Interviewer: How does a small helical binder grip a bacterial thymidine kinase where exposed hydrophobic side chains lie among charges and loop backbone?

The target is MQSGWRPQNGYIEVICGSMFSGKTEELIRRLRRAQIAKQKVVVFKPKIDNRFHKEKIVSHSKQEIQSIVIKDAEEILQHTVFAQVIGIDEAQFFDNNLIEIVQNLADSGKRVIIAGLDMDYKAVPFEPMPQLLAIAEDITKMHAICMRCGAPANYTYRMTSSKERVVVGAGEVYEARCRHCYESPDEKDEMKAKEKKNEQKAGNIDI

The starting binder is DDDEYEKIEQAREIFRQFRRRLRKFRRRYGRRFARARRRGYSEERIRVLAYNMILALLQIVYNYLWNLRELARQ

Computed backbone of the complex, before any changes:
Amino acid sequence: MQSGWRPQNGYIEVICGSMFSGKTEELIRRLRRAQIAKQKVVVFKPKIDNRFHKEKIVSHSKQEIQSIVIKDAEEILQHTVFAQVIGIDEAQFFDNNLIEIVQNLADSGKRVIIAGLDMDYKAVPFEPMPQLLAIAEDITKMHAICMRCGAPANYTYRMTSSKERVVVGAGEVYEARCRHCYESPDEKDEMKAKEKKNEQKAGNIDI
Amino acid sequence: DDDEYEKIEQAREIFRQFRRRLRKFRRRYGRRFARARRRGYSEERIRVLAYNMILALLQIVYNYLWNLRELARQ
């Protein structure tokens, strides 16, 4: 951006990538720069409703910013009238109304910065992220470090056998993997079946 | 005086942006209310849509006033 003051334009920025790619840290970095520039910033996170739900104060690593925990994307509008910059973390957990809410905010001249997972643990696009990516003026795809080989990683690998789309956890449940080291849940199940079959054959031979 | 001329031009741009945003807002909510009418929304759902429309308008108005205030502080 060239020097000199300009009136605030509407603008949509998306920060996407796998778990452990640094999306939340990058979101906080941009929001703090807006605060330094004396802009009013409001940040939202989705309320994740499941049987493991706990009241957790969300702390973003060593850097943190106050956020509003909401259930429905429509709740965003009532908190944003006086804000110039809107942050949205974990956007993949919001309903599809988020797409229209983000467009309304940007069309009103606000800067909207969105962080979220572009794919789930099955490597399936995580709605509403594809639609948000399509309407954004700026996209930043973050890369993690593959836990197996150290290459740039774009996949969220679930180490447990749960089939639920959303399992709350961090390094004990998930790890980052590159394309080469990533294994889909279906591929995982196939490998287990083959190992079981080979063990039965080896046992029979050892008679 | 050069500074005053520049501020006048920037104020005009802020106002043009405001007008464009109002036009876009009118089209968006015109379509939403037309869709709501076609789908037979209840009175309660219409009131929620109207509330969200008012909130969306307030976003535009406040952004306009904010930009004017920031310009005055230059």

Designer: It has to cover the hydrophobic patches while satisfying the polar groups between them. Nothing here has been made or tested; structures and outcomes alike are computed. Mutations are always in the binder, and each variant is compared with the reference, the best design so far.

Interviewer: Is valine 48 to arginine with tyrosine 62 to aspartate worth pursuing?

Designer: Yes, it is predicted to bind better. Both sit on the binder's second helix. Arg48 reaches target Glu74, where valine had no steady partner. Asp62 keeps tyrosine's contacts with target Val81 and Phe82 and adds a salt bridge to Lys110. Complementary charge may help at either position, and both mutations enter the reference.

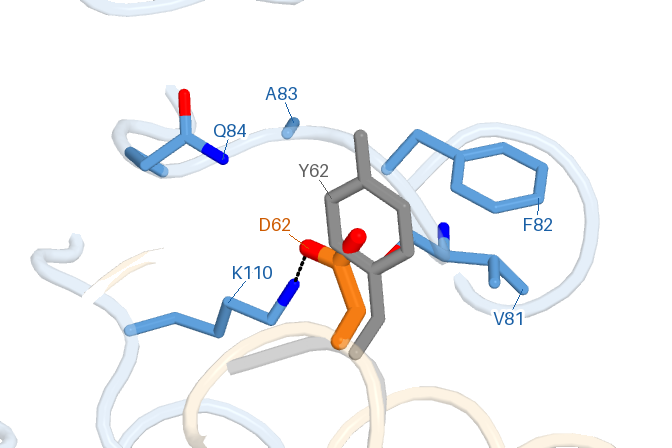
Tyrosine 62 to aspartate near target Val81, Phe82 and Lys110, with the old side chain gray, the new one orange and the target blue. Here and below, any dashes link polar atoms that lie close in one sampled model; only those that persist from model to model count as bonds in the text.

Interviewer: Characterise glutamine 10 to arginine with leucine 55 to lysine.

Designer: Predicted binding is severely impaired, with no reliable placement of the binder. Gln10, on the first helix, lay against target Met1 and Trp5, and Leu55, on the second, against Leu77 and Gln78. Charge may suit these partly hydrophobic surfaces poorly. Neither mutation stays.

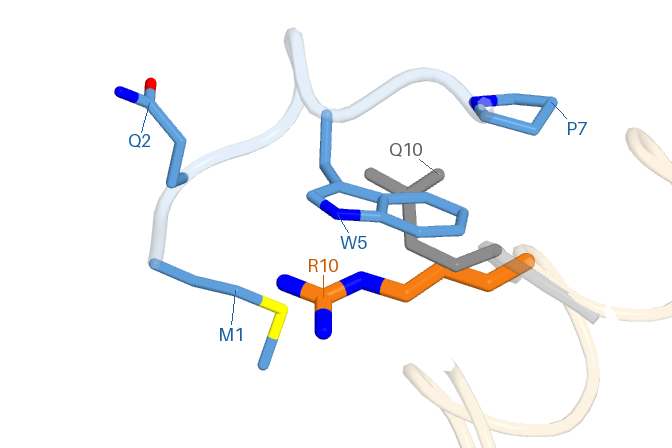
Glutamine 10 to arginine near target Met1 and Trp5.

Interviewer: Is binding lost with leucine 55 to lysine and isoleucine 60 to proline?

Designer: Yes, predicted binding declines sharply, and the complex is again uncertain. Lys55 is common to both setbacks, but proline replaces a residue touching target Ser108 and could itself disrupt the second helix. Both are dropped.

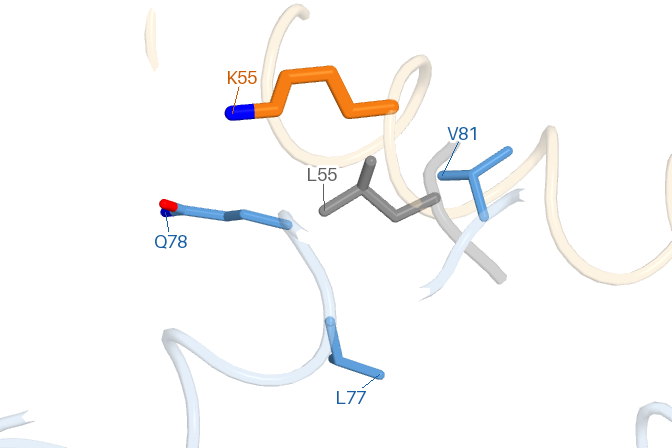
Leucine 55 to lysine near target Leu77, Gln78 and Val81.

Interviewer: Does leucine 58 to phenylalanine with tryptophan 66 to serine bind more tightly or more loosely?

Designer: Far more loosely, in a prediction that yields no trustworthy arrangement. Leu58 met target Val81, and Trp66 covered Gln8 and Gln84. Phenylalanine might crowd the first spot, or serine leave the second bare. The reference stands.

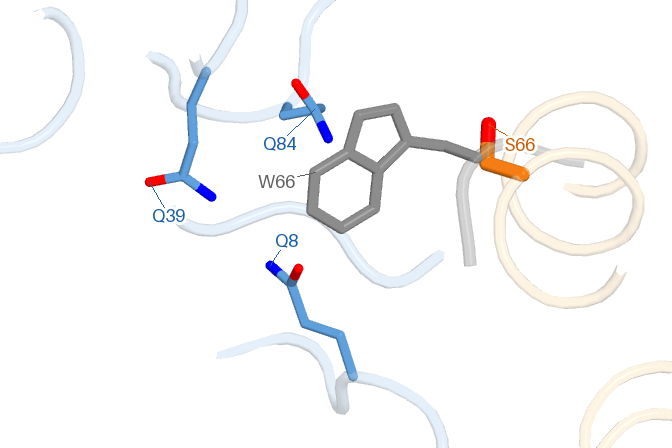
Tryptophan 66 to serine near target Gln8, Gln39 and Gln84.

Interviewer: What happens to affinity with aspartate 3 to serine and tryptophan 66 to tyrosine?

Designer: Predicted affinity holds steady. Position 3 only grazed target Met1 and now lets go. Tyr66 keeps target Gln84 and trades the Gln8 contact for a hydrogen bond to Gln39, apparently an even exchange. The pair is not adopted.

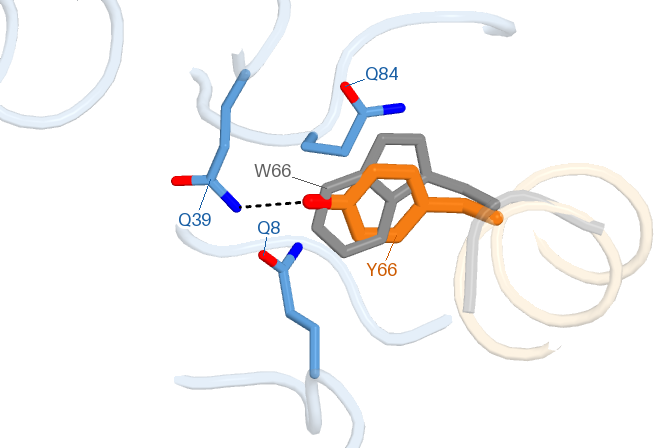
Tryptophan 66 to tyrosine near target Gln8, Gln39 and Gln84.

Interviewer: Does aspartate 3 to proline with arginine 28 to alanine hold on more tightly?

Designer: Seemingly not; the modelled grip stays similar. Pro3 has no steady partner, and Ala28 gives up a hydrogen bond to target Asn104 and a salt bridge to Asp107. Binder Arg32 picks up Asn104, perhaps compensating. Neither mutation is kept.

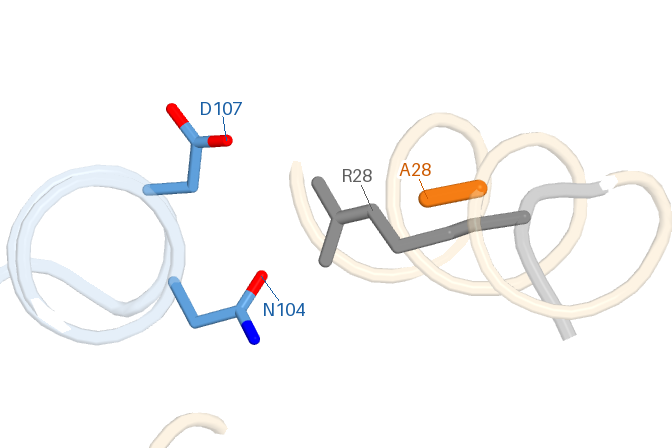
Arginine 28 to alanine near target Asn104 and Asp107.

Interviewer: Is arginine 28 to leucine with glutamine 59 to tyrosine worth pursuing?

Designer: No, predicted binding is far worse, with no dependable docking. Gln59 hydrogen-bonded to target Thr80 and the Leu77 backbone. Since losing Arg28 was tolerable before, I suspect a ring is too bulky at 59, though Leu28 could contribute. Both are discarded.

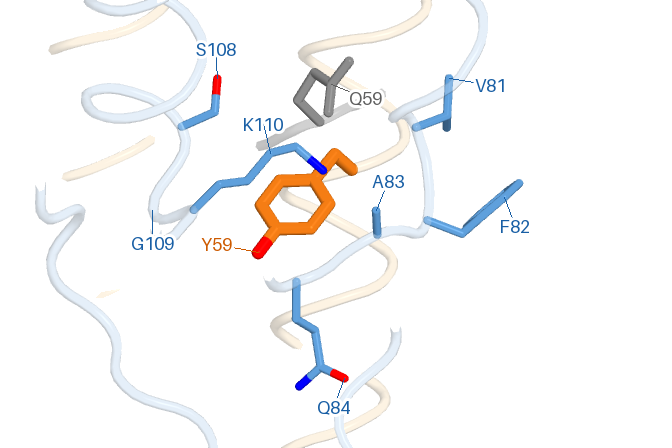
Glutamine 59 to tyrosine near target Val81, Ser108 and Lys110.

Interviewer: Characterise alanine 56 to isoleucine with tryptophan 66 to tyrosine.

Designer: Predicted binding improves. Ala56 had no steady contact, whereas isoleucine reaches from the second helix to target Leu77 and Asn104. Tyr66 again bonds to target Gln39. Its earlier pairing was neutral, so the added hydrophobic bulk at 56 is the likelier cause. Both join the reference.

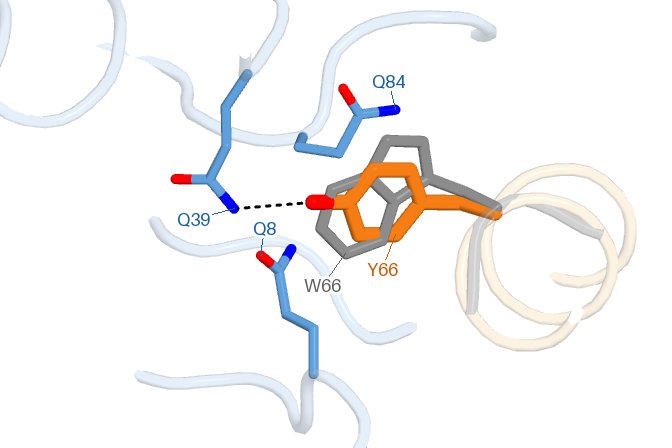
Tryptophan 66 to tyrosine near target Gln8, Gln39 and Gln84.

Interviewer: Is binding lost with arginine 32 to valine and glutamine 59 to asparagine?

Designer: Yes, predicted binding declines steeply. Valine cannot keep the salt bridge to target Glu100. The shorter Asn59 still bonds to target Thr80 but loses the Leu77 and Val81 backbones, and binder Asn63 also loses backbone bonds. The reference is unchanged.

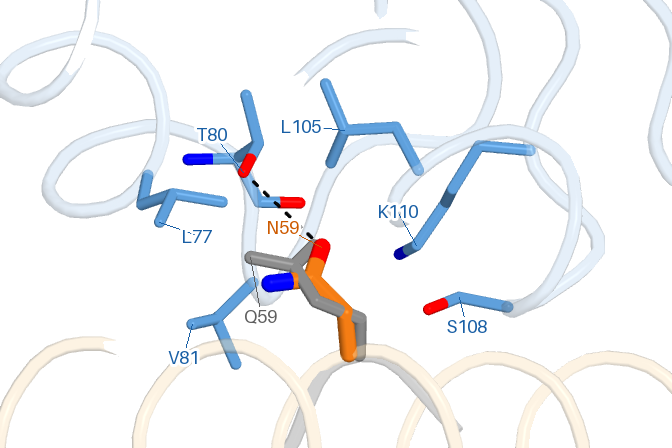
Glutamine 59 to asparagine near target Leu77, Thr80 and Val81.

Interviewer: Is isoleucine 56 to threonine with glutamine 59 to asparagine tighter or looser?

Designer: Neither; it is expected to bind about as well. Thr56 gives up target Leu77 but hydrogen-bonds to Asn104, and Asn59 behaves as before. That points to Val32 in the previous decline, unless threonine compensates here. Neither is adopted.

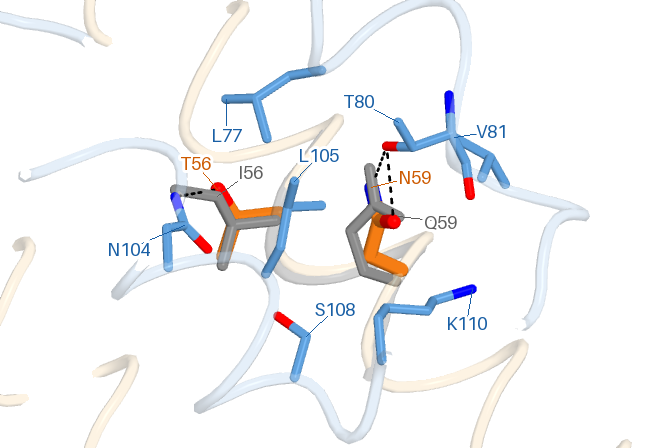
Glutamine 59 to asparagine and isoleucine 56 to threonine near target Leu77, Thr80 and Asn104.

Interviewer: What happens to affinity with arginine 21 to leucine and tyrosine 29 to phenylalanine?

Designer: Predicted affinity falls. Leu21 still touches target Ser108 but loses hydrogen bonds to Asn9 and the Asp107 backbone, while Phe29 lacks the hydroxyl that bonded to Asn104. This face of the first helix seems to need polar groups. Both are dropped.

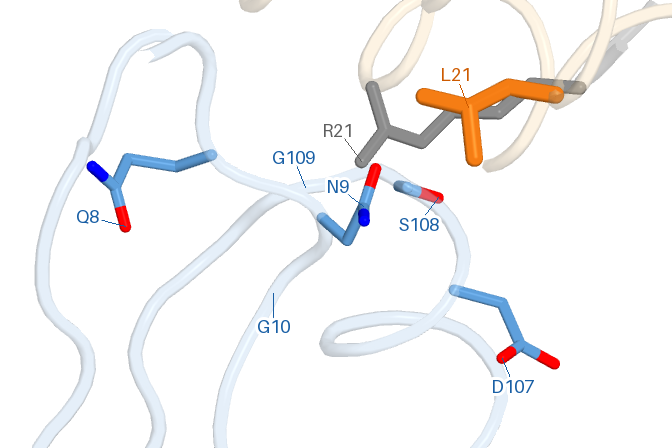
Arginine 21 to leucine near target Asn9, Asp107 and Ser108.

Interviewer: Does glutamine 10 to phenylalanine with arginine 32 to lysine hold on more tightly?

Designer: Seemingly yes, as modelled. Gln10 touched only target Trp5, whereas the ring spreads across Met1, Trp5, Arg6 and Pro7. Lys32 preserves the salt bridge to target Glu100, so hydrophobic coverage by Phe10 is the more plausible source. Both enter the reference.

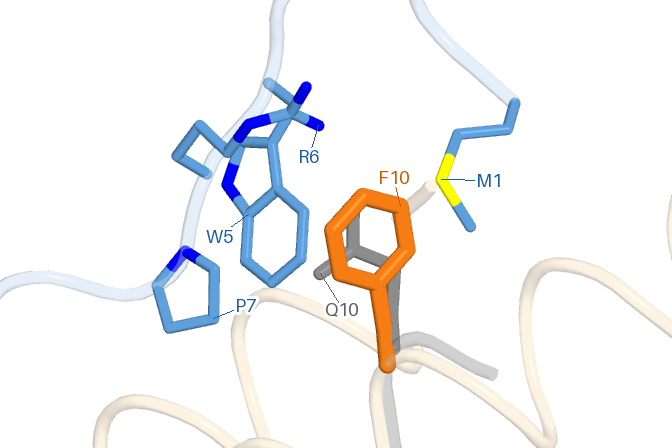
Glutamine 10 to phenylalanine near target Met1, Trp5, Arg6 and Pro7.

Interviewer: Is glutamine 17 to tyrosine with asparagine 63 to arginine worth pursuing?

Designer: No, predicted binding is much worse. Tyr17, like the glutamine, only brushes the target. Arg63 keeps the bond to the target's Gly109 backbone and adds one to Gln8's, but leaves Ser108. Binder Phe10 loses target Pro7, and binder Asp62 its salt bridge, so the larger residues may shift the fit. Neither stays.

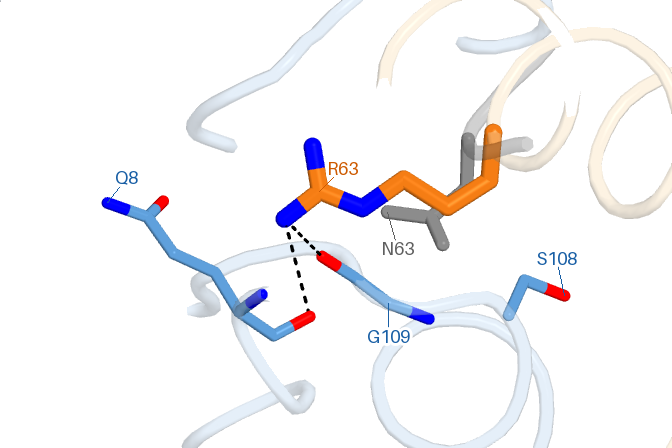
Asparagine 63 to arginine near target Gln8, Ser108 and Gly109.

Interviewer: Characterise tyrosine 29 to serine with asparagine 52 to tyrosine.

Designer: Predicted binding is essentially unchanged. Position 29 loses what is by now a faint contact with target Asn104. Tyr52 stays on target Leu77 and exchanges a hydrogen bond to Glu74 for one to Asn104, also reaching Ile101. The trade looks even, and the reference stands.

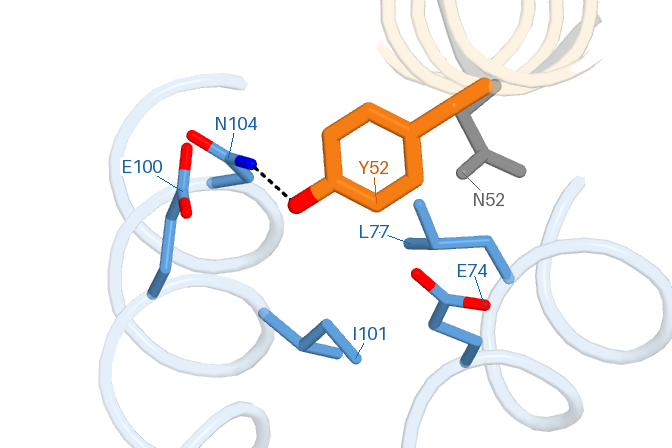
Asparagine 52 to tyrosine near target Glu74, Leu77, Ile101 and Asn104.

Interviewer: Is binding lost with glutamine 17 to methionine and asparagine 52 to alanine?

Designer: No, it is predicted to be preserved. Met17 settles more closely against target Pro7 and Asn9, while Ala52 surrenders the bond to Glu74. The effects may cancel, or both be small. Neither is carried forward.

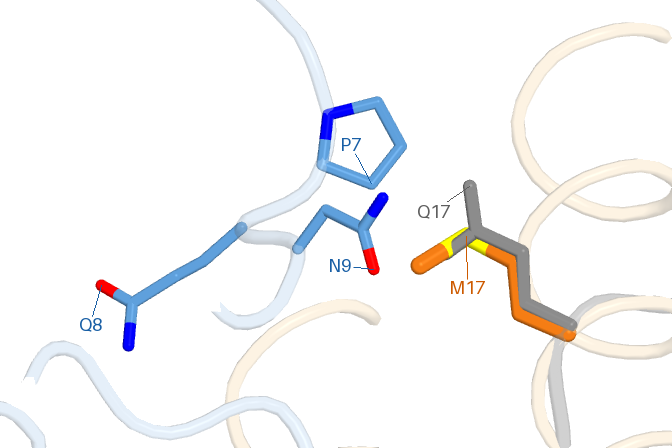
Glutamine 17 to methionine near target Pro7, Gln8 and Asn9.

Interviewer: Is glutamate 70 to arginine with leucine 71 to tyrosine tighter or looser?

Designer: Looser than the reference, by prediction. Both original residues, at the end of the second helix, lay against target Trp5. Arg70 bonds to the target's Arg6 backbone instead, and Tyr71 finds no steady partner. Uncovering the tryptophan probably costs more than that bond returns. Both are discarded.

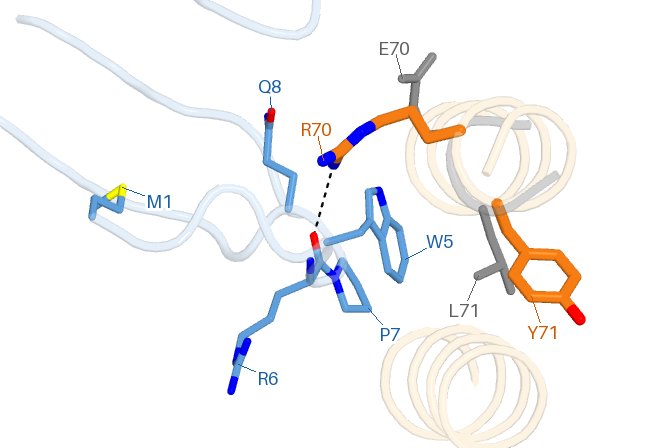
Glutamate 70 to arginine and leucine 71 to tyrosine near target Trp5 and Arg6.

Interviewer: What happens to affinity with arginine 21 to tyrosine and glutamine 59 to serine?

Designer: Predicted affinity rises. Tyr21 replaces arginine's hydrogen bonds with one to the target's Gly10 backbone and lies along Asp107, Ser108 and Gly109. Unlike leucine, it offers both surface and a polar tip. Ser59 loses glutamine's hydrogen bonds, while binder Gln17 gains one to the target's Gln8 backbone and binder Leu55 reaches Val81. The credit cannot be divided, and both mutations are kept.

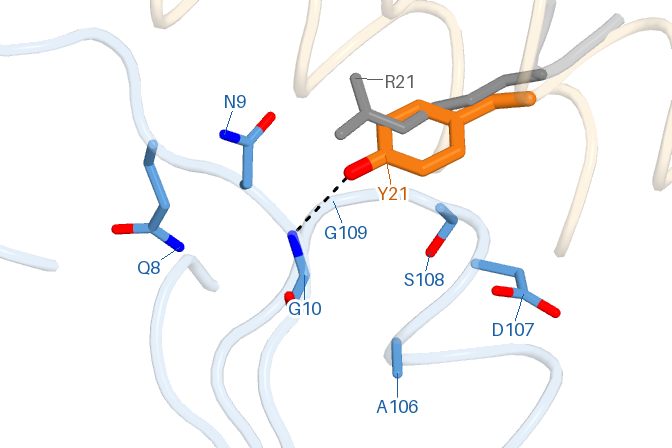
Arginine 21 to tyrosine near target Gly10, Asp107, Ser108 and Gly109.

Interviewer: Which design is best overall?

Designer: That one, predicted to bind far better than the start, with a confidently modelled interface. It carries Phe10, Tyr21, Lys32, Arg48, Ile56, Ser59, Asp62 and Tyr66.

Its sequence is DDDEYEKIEFAREIFRQFRRYLRKFRRRYGRKFARARRRGYSEERIRRLAYNMILILLSIVDNYLYNLRELARQ

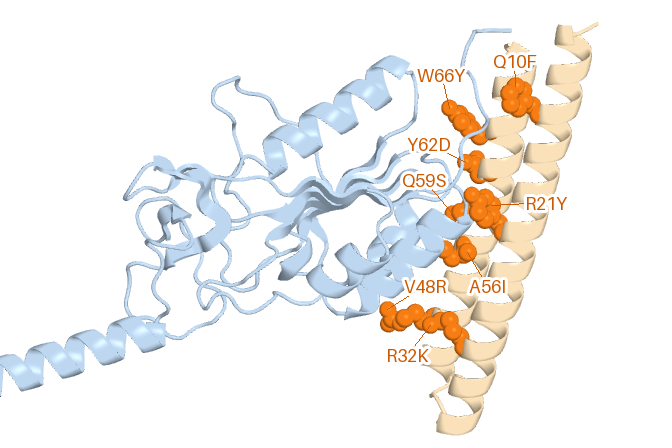
The whole final complex, with the target pale blue, the binder pale orange and side chains that differ from the start as orange spheres.

Interviewer: What does this target want from a binder?

Designer: The predictions favor covering target Trp5 and its neighbours with an aromatic ring at binder position 10, alongside Glu70 and Leu71. They favor Leu55 and Ile56 over target Leu77, a hydrogen-bonding side chain such as tyrosine at 21, compact Asn63 against target Gly109, and positive charges at 32 and 48 facing target Glu100 and Glu74. Asp62 and Tyr66 fit, although their new polar bonds are absent from the final model. Positions 3 and 52 seem tolerant, and 59 can be small and polar.

Because mutations came in pairs, the warnings are inferences: avoid charge at 10 or 55, proline at 60, bulk at 58, 59 or 63, a tiny residue at 66, purely hydrophobic residues at 21 or 32, and anything that uncovers target Trp5.